Designing a nanobody against Pcc1

This site on the transcription factor Pcc1, from Sordariomycetes, posed a mixed chemical problem. A helix offered small nonpolar patches among charged side chains, while a neighboring loop and strand presented polar side chains and backbone groups. A binder covering such a surface has to fit the nonpolar parts and also replace the hydrogen bonds that the polar parts would otherwise make with water.

Target sequence: MASTEVSFPCSISLSIPFPTPRLANVALKAISVDPELSPLVHRSMRTDGPALLVDYKATTNRMLRVATNSFMASLKLTTEVMEKMDADVLEAGVQDKQV

Starting nanobody: QVQLQESGGGLVQAGGSLRLSCAASGRTYSILIMGWYRQAPGKEREFVATITYDGNTLYADSVKGRFTISRDNAKNTVYLQMNSLKPEDTAVYYCAATNEYKNSRSWRSASLYPYWGQGTQVTVSS

Structure prediction before any mutation:
Amino acid sequence: MASTEVSFPCSISLSIPFPTPRLANVALKAISVDPELSPLVHRSMRTDGPALLVDYKATTNRMLRVATNSFMASLKLTTEVMEKMDADVLEAGVQDKQV
Amino acid sequence: QVQLQESGGGLVQAGGSLRLSCAASGRTYSILIMGWYRQAPGKEREFVATITYDGNTLYADSVKGRFTISRDNAKNTVYLQMNSLKPEDTAVYYCAATNEYKNSRSWRSASLYPYWGQGTQVTVSS
Repeated sequence: MASTEVSFPCSISLSIPFPTPRLANVALKAISVDPELSPLVHRSMRTDGPALLVDYKATTNRMLRVATNSFMASLKLTTEVMEKMDADVLEAGVQDKQV
Repeated sequence: QVQLQESGGGLVQAGGSLRLSCAASGRTYSILIMGWYRQAPGKEREFVATITYDGNTLYADSVKGRFTISRDNAKNTVYLQMNSLKPEDTAVYYCAATNEYKNSRSWRSASLYPYWGQGTQVTVSS
């Protein structure tokens, strides 16, 4: 490579559905507090209604796999916490209606 | 949709201070990053400072140590405290916001921000 610029040819896009737009936003905020990603990886997160949209670009497929595995671990933890909160709300007879 | 309204601009002597405010309204729960840009006459719009909803900040080198960005998430408002103002700080200051969360190296890019205010004039006289 003759250029000093780093190329990010490896990519993946994820769309994670949530029960409501509010819960998608809560998940985004919970996951976004992770430490700054490697300079070899770009992440973009946003919500579209009840969907959390995540785009990854990386210099290699190995870096992409590392980044997405870490994301999936964070997502699992976040969704487990959210499921516990929803169960507690339903037992009390109160439901999240809106952010 | 998000609307942004700047306030607090004005005329100030060199060495003085101003505090800019930017209030967001509309679908504000989706706003993740807010910042300030400025545009002097005959120049391109330039990055000044940005702050994430969770408090991470980034400043242009030309304003470090003089400007402080902060936000009040409850009011959906971001502030720019400008101290030790110089004539070269004279510009229209624009508030910007995005519902997209990217790596910090992207925060300087104006293309990250789909939402912009109308601008507030800051004039620093010698």

All structures and binding effects here came from modeling, so read them as predictions rather than measurements. Numbering is sequential along each chain and follows no antibody scheme.

In the starting model, the binder's Y29 and L32 (CDR1) and Y53 (CDR2) faced the target helix around K29, while CDR3 residues 100 to 105 lay mainly along the loop and strand from target E36 to M45. Each step made substitutions in the best design so far, called the template, and was judged against it.

Step 1. D54M in CDR2 with E100I in CDR3 gave much weaker computed binding. Binder D54 had only grazed target V33, whereas E100 had hydrogen-bonded to target S44. Isoleucine cannot make that side-chain bond, which was a plausible cost, but the variant had no reliable pose and neither substitution was tested separately.

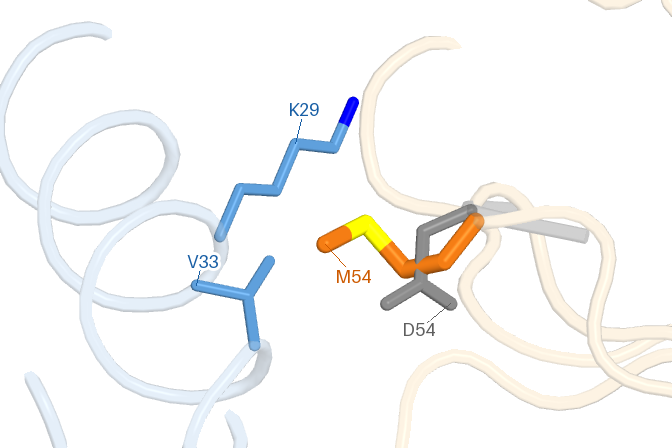
D54M laid onto the template's pose near target K29 and V33, with the old side chain gray, the new one orange and target residues blue. In every panel, a dashed line is a polar contact in that particular model; the text follows the consensus of the predictions, so the two can differ.

Step 2. Predicted affinity after Y53V and E100M stood far below the template's. Binder Y53 had rested against target K29 and hydrogen-bonded to its backbone and to S32, while E100 had bonded to target S44. The variant could not be placed with confidence. Both replacements were nonpolar, so the binder may have lost polar anchors on the helix and strand at once.

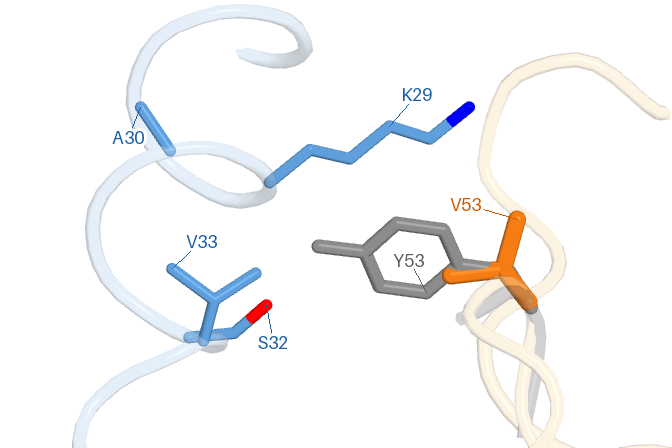
Y53V overlaid on the template's pose, beside target K29, A30, S32 and V33.

Step 3. The variant carrying Y101K and R105Y, both in CDR3, was predicted to bind far less tightly. Binder Y101 had touched target S32 and paired backbone to backbone with M45. R105 had lain against target P39 and hydrogen-bonded to H42 and the V41 backbone. No dependable pose emerged to show why exchanging the aromatic and cationic positions cost so much.

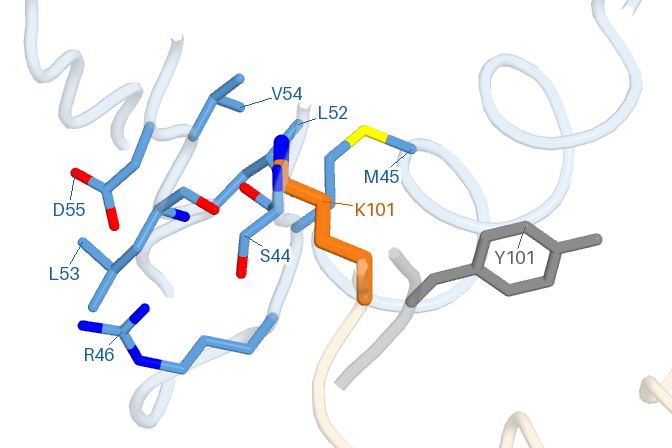
Y101K overlaid on the template's pose, with target S44, M45, R46 and nearby residues.

Step 4. For D54G with N103S, modeled binding was lower. Binder D54 had little contact to lose, but N103 in CDR3 had hydrogen-bonded to the backbone of target V41 and R43. An asparagine amide can both donate and accept, and serine may have been too short to bridge the same groups. The pose was uncertain, however, and the glycine could also have loosened CDR2.

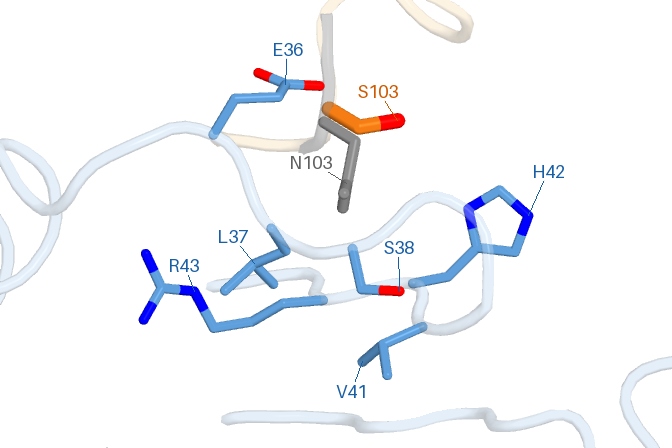
N103S overlaid on the template's pose, among target E36, S38, V41, H42 and R43.

Step 5. The predicted outcome of Y53G with S104G was a greatly destabilized complex. Glycine removed the ring and hydroxyl that binder Y53 had set against target K29 and S32. S104 in CDR3 had bonded to target E36 through its backbone, which glycine could in principle still do. With no trustworthy pose, lost packing and extra loop flexibility were both possible explanations.

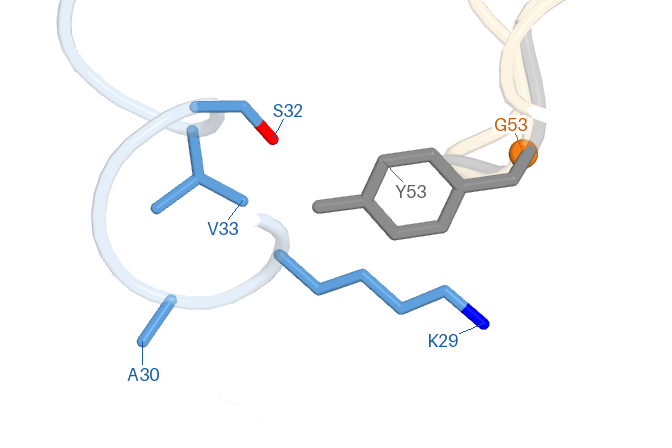
Y53G overlaid on the template's pose, facing target K29, A30, S32 and V33.

Step 6. Y29L in CDR1 was expected to weaken binding severely. Binder Y29 had hydrogen-bonded to target K29 through its own backbone, so that contact did not explain the need for tyrosine, and the variant found no convincing position on the target. The ring may have supported the loop's shape or its fit against the helix.

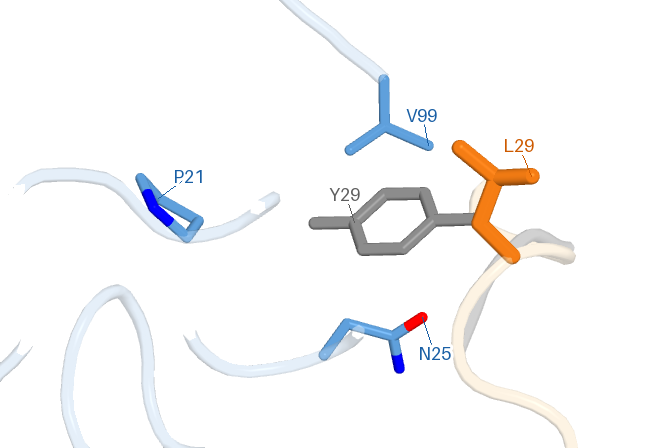
Y29L overlaid on the template's pose, with target P21, N25 and V99.

Step 7. Computed binding for L32H in CDR1 was weaker. Binder L32 had nestled against target L28 and K29, where a leucine and the hydrocarbon stem of a lysine can form a greasy patch. The new pose was unreliable, but a flat, polar imidazole probably suited that patch less well than an aliphatic side chain.

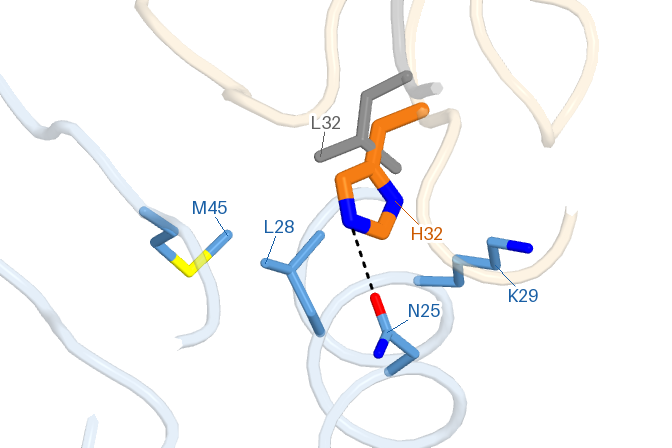
L32H with target N25, L28, K29 and M45.

Step 8. After E100R and N103P, predicted affinity stood well below the template's. Binder E100 had bonded to target S44, and N103 to the backbone of V41 and R43. Arginine would bring positive charge near target R46, while proline lacks the side-chain amide and constrains the loop. Either could have disrupted CDR3, and the model gave no firm arrangement to distinguish them.

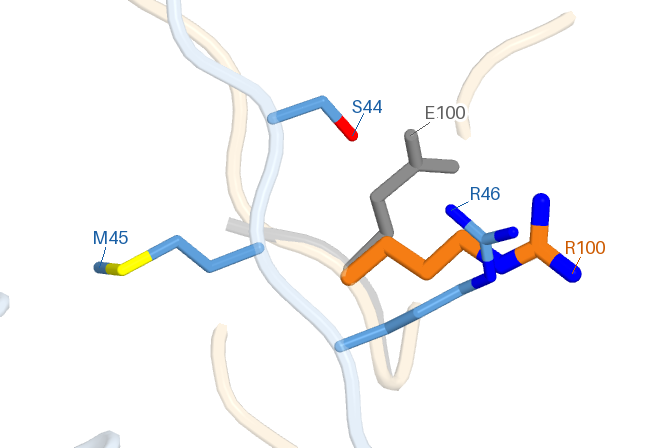
E100R overlaid on the template's pose, beside target S44, M45 and R46.

Step 9. Taken alone, Y101N was predicted to bind the target far less tightly. Asparagine could in principle keep the backbone bond to target M45, yet no credible pose was found. This suggested that the tyrosine side chain mattered, perhaps because its contact with target S32 helped hold CDR3 in line with the strand.

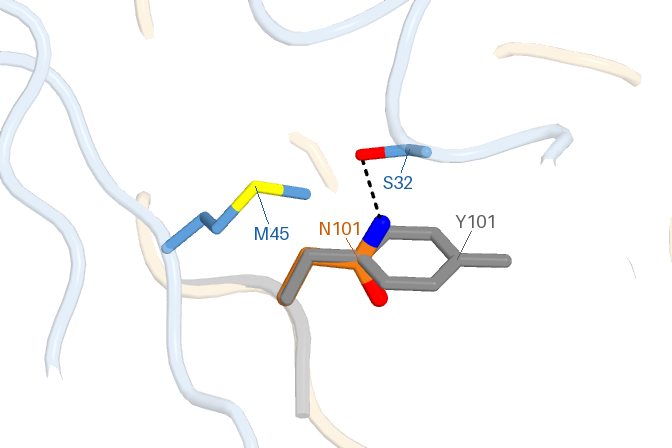
Y101N with target S32 and M45.

Step 10. For Y53S, modeled binding was much lower. Serine kept a hydroxyl but had neither the ring that had covered target K29 nor the reach of tyrosine toward S32 and the K29 backbone. Although the variant's placement was doubtful, this single substitution suggested that a hydroxyl alone was not enough at binder position 53.

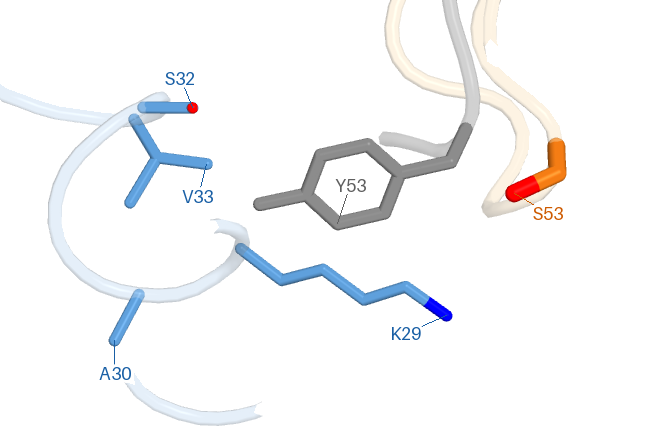
Y53S with target K29, A30, S32 and V33.

Step 11. The computed outcome of Y101D was strong destabilization of the complex. A short carboxylate replaced the ring that had leaned on target S32, next to the backbone pairing with M45, and the pose was left unresolved. Beyond the lost packing, removing water from a charged group there would probably have been costly.

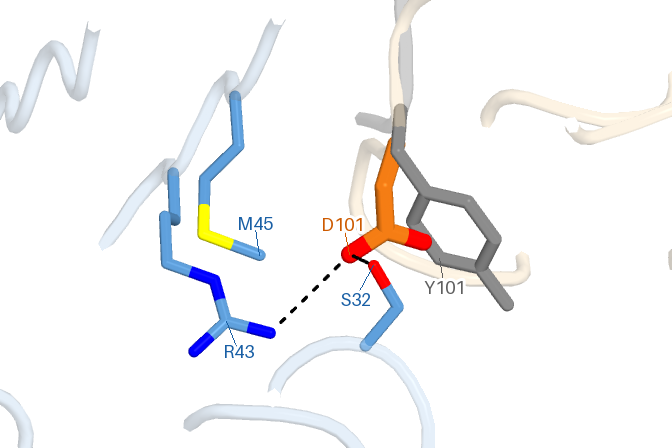
Y101D with target S32, R43 and M45.

Step 12. S30D in CDR1 together with Y101N was expected to weaken binding greatly. Binder S30 had only brushed target N25, while Y101 had engaged target S32 and M45. The variant had no well-defined pose. Y101N had caused a large predicted loss by itself in step 9, and the added aspartate did not rescue it.

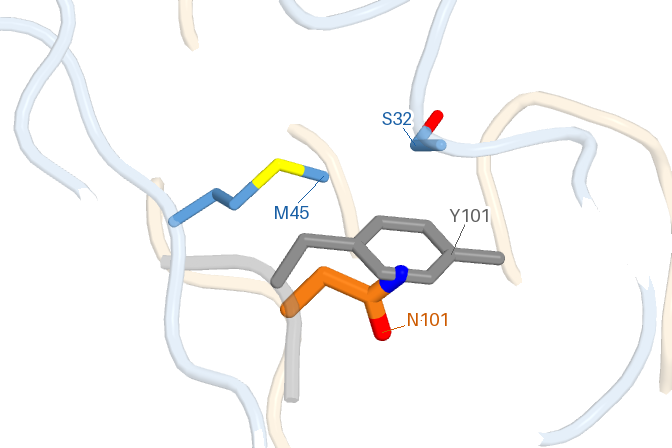
Y101N from the double variant, overlaid on the template's pose near target S32 and M45.

Step 13. K102T in CDR3 gave much tighter computed binding. Binder K102 had lain against target S44, and threonine kept that contact while also fitting against H42. Its short, beta-branched side chain favors an extended backbone and has less flexibility to lose than lysine, which probably suited a segment running along a target strand. This variant became the template.

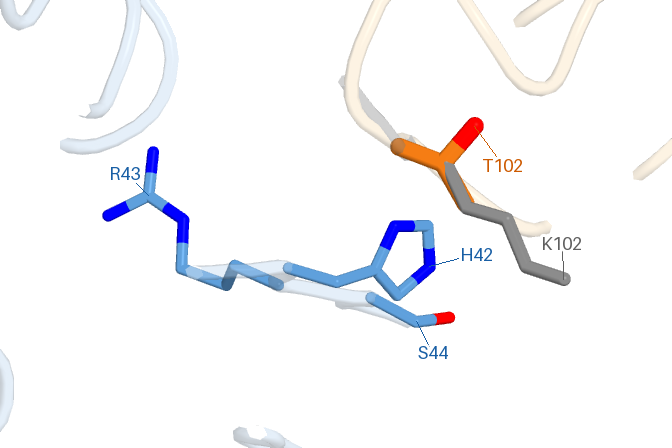
K102T with target H42, R43 and S44.

Step 14. Predicted affinity after N56R in CDR2 and R105S in CDR3 stood above the template's. Binder N56 had made no consistent contact, whereas arginine reached the backbone of target S32 and D34 and hydrogen-bonded there. Position 105 gave up its packing against target P39, with serine just skimming H42. Arginine suits the exposed carbonyls at a helix end, but its contribution was not isolated. Both substitutions were carried forward.

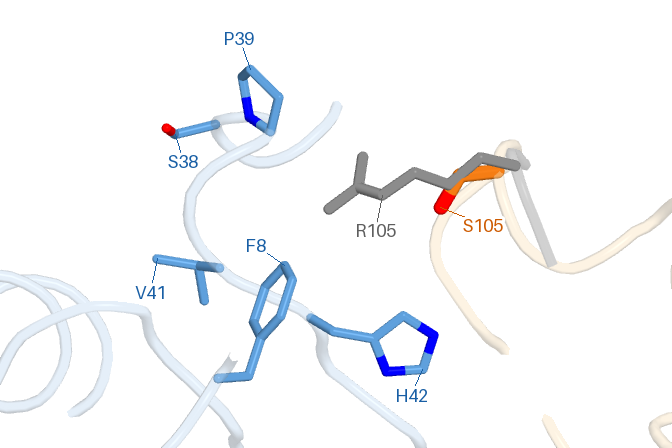
R105S with target F8, S38, P39, V41 and H42.

Step 15. On its own, Y101A was predicted to bind less tightly than the template. Alanine kept the backbone bond to target M45 and packed against that residue, but lost the contact with S32. Elsewhere, binder Y53 lost its hydrogen bonds to target K29 and S32, and E100 came away from target R46. New contacts from binder Y29, D54 and T102 to target K29, V33 and H42, respectively, evidently did not compensate. The ring at 101 thus seemed to help seat the neighboring loops.

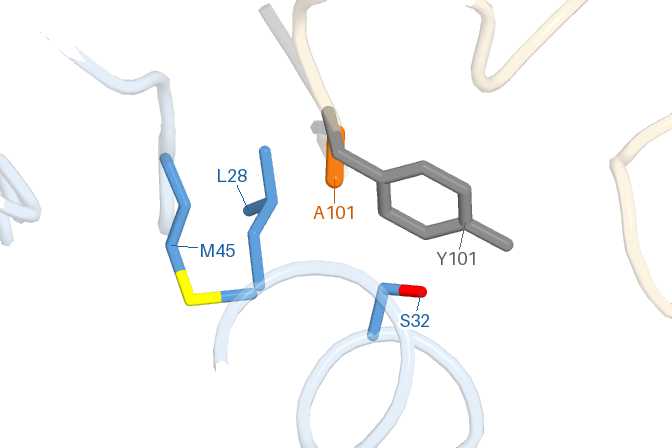
Y101A with target L28, S32 and M45.

Step 16. For N99D with E100Q, both in CDR3, modeled binding was far lower. Binder N99 had made only glancing contact with target M45, R46 and T47, while E100 had bonded to S44 and rested against R46. Glutamine can still hydrogen-bond, so the location of the negative charge may have mattered. With paired substitutions and no secure pose, that remained tentative.

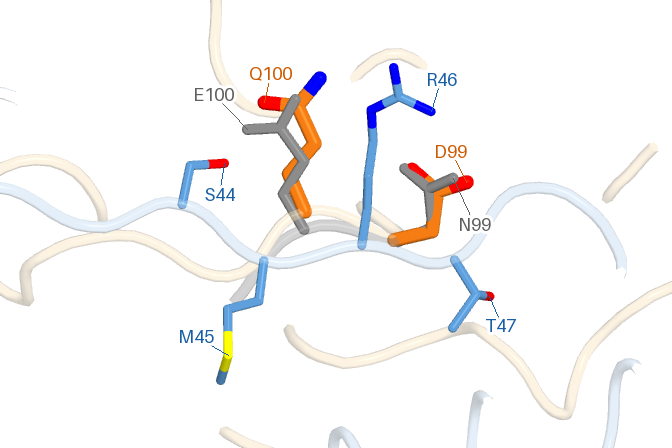
E100Q and N99D overlaid on the template's pose, beside target S44, M45, R46 and T47.

Step 17. The predicted outcome of E100D with S106H, both in CDR3, was a less stable complex. Binder D100 kept the contacts with target S44 and R46 and added a hydrogen bond to the M45 backbone. H106 kept serine's hydrogen bond to target H42 and also packed against it. These contacts did not explain the loss, a reminder that a busier interface need not be a better one.

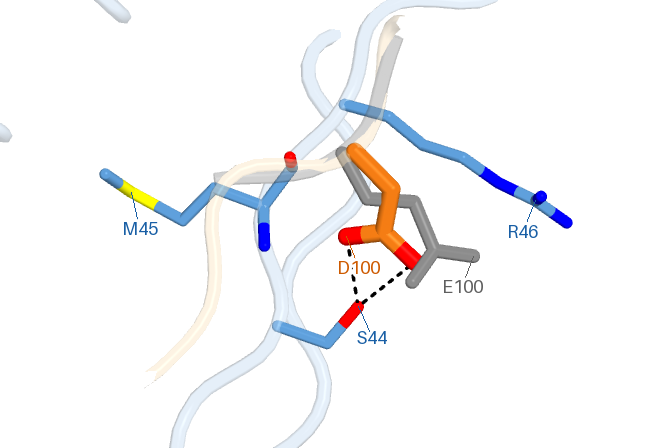
E100D with target S44, M45 and R46.

Step 18. L32V with Y53H was expected to improve binding. Binder V32 stayed against target K29 but no longer reached L28. H53 kept the packing with target K29 and the hydrogen bond to S32, while giving up the bond to the K29 backbone. Elsewhere, the backbone of binder Y29 regained its bond to target K29, D54 settled against target V33, and E100 against target S44. The smaller pair may have let the binder sit closer while preserving an aliphatic group and a polar ring. Both entered the template, with their separate effects unknown.

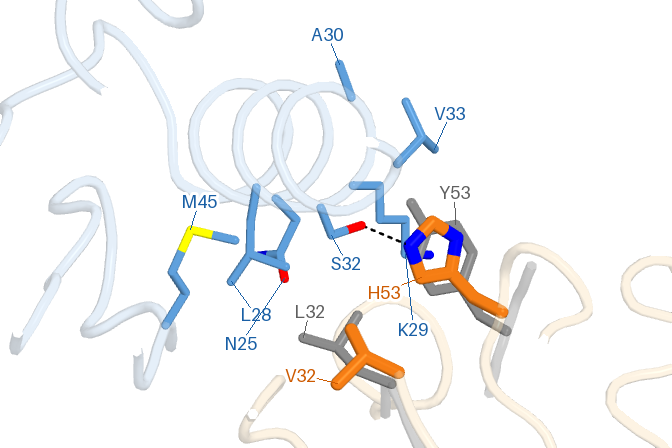
Y53H and L32V with target N25, L28, K29, S32, V33 and M45.

Step 19. Computed binding for H53F with D54K, both in CDR2, was weaker. Binder F53 still covered target K29 but could not hydrogen-bond to S32, and K54 traded packing against target V33 for faint contact with S32 and D34. Binder R56 gained a salt bridge to target E36 but lost its bond to the V33 backbone. Binder V32 and N103 also lost their packing against target K29 and E36, respectively. The salt bridge apparently did not repay these losses, and the template was kept.

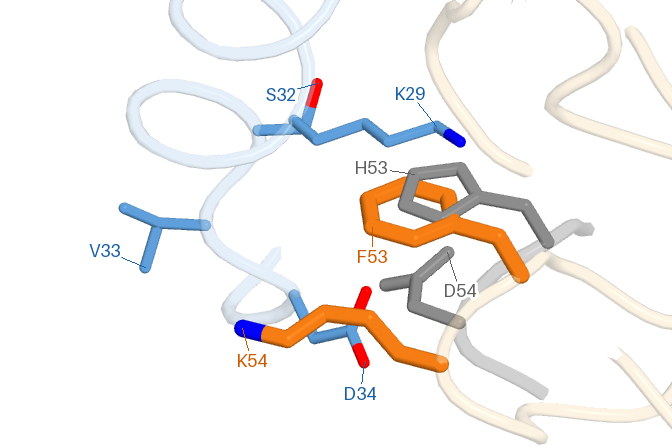
H53F and D54K with target K29, S32, V33 and D34.

The best design overall came from step 18. It carried L32V, Y53H, N56R, K102T and R105S, had a confidently modeled interface, and was predicted to bind far better than the start.

Its sequence: QVQLQESGGGLVQAGGSLRLSCAASGRTYSIVIMGWYRQAPGKEREFVATITHDGRTLYADSVKGRFTISRDNAKNTVYLQMNSLKPEDTAVYYCAATNEYTNSSSWRSASLYPYWGQGTQVTVSS

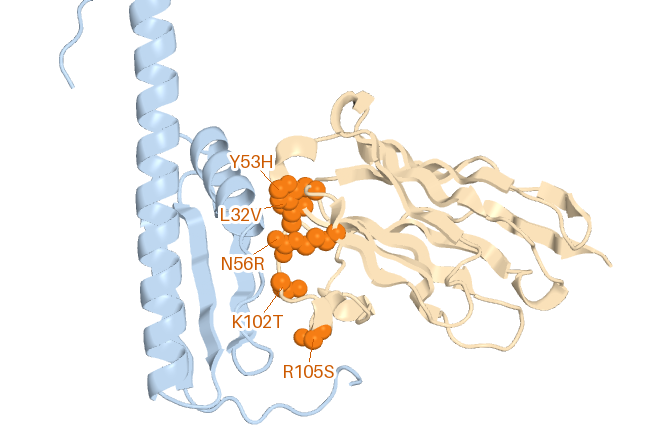
The whole final complex, with the target pale blue, the binder pale orange and the side chains that differ from the start as orange spheres.

So what did this target want? Along the helix, the predictions favored tyrosine at binder position 29, which ended up against target R22 and N25, and an aliphatic residue at 32 against target K29. At 53 they favored a ring that could both cover K29 and hydrogen-bond to S32, with histidine doing best when paired with valine at 32. Near the helix end, the favored design set binder D54 against target V33 and used R56 to reach the backbone of V33 and D34.

Along the strand and loop, the predictions favored glutamate at binder position 100 for target S44, and tyrosine at 101 to touch S32 while its backbone paired with M45. They preferred a compact threonine at 102 against target H42 and S44, the clearest gain from a single substitution. Small polar residues completed the interface, with binder N103 bonding to the target backbone at V41 and R43, S104 to E36, and S106 to H42. Arginine at 105 was dispensable, at least alongside N56R.

The predictions argued most directly against leucine at binder position 29, histidine at 32, serine at 53, and small or acidic replacements at 101. Every variant that altered D54, E100 or N103 also fared worse, though always with another substitution present, so the case for keeping those residues was suggestive rather than settled.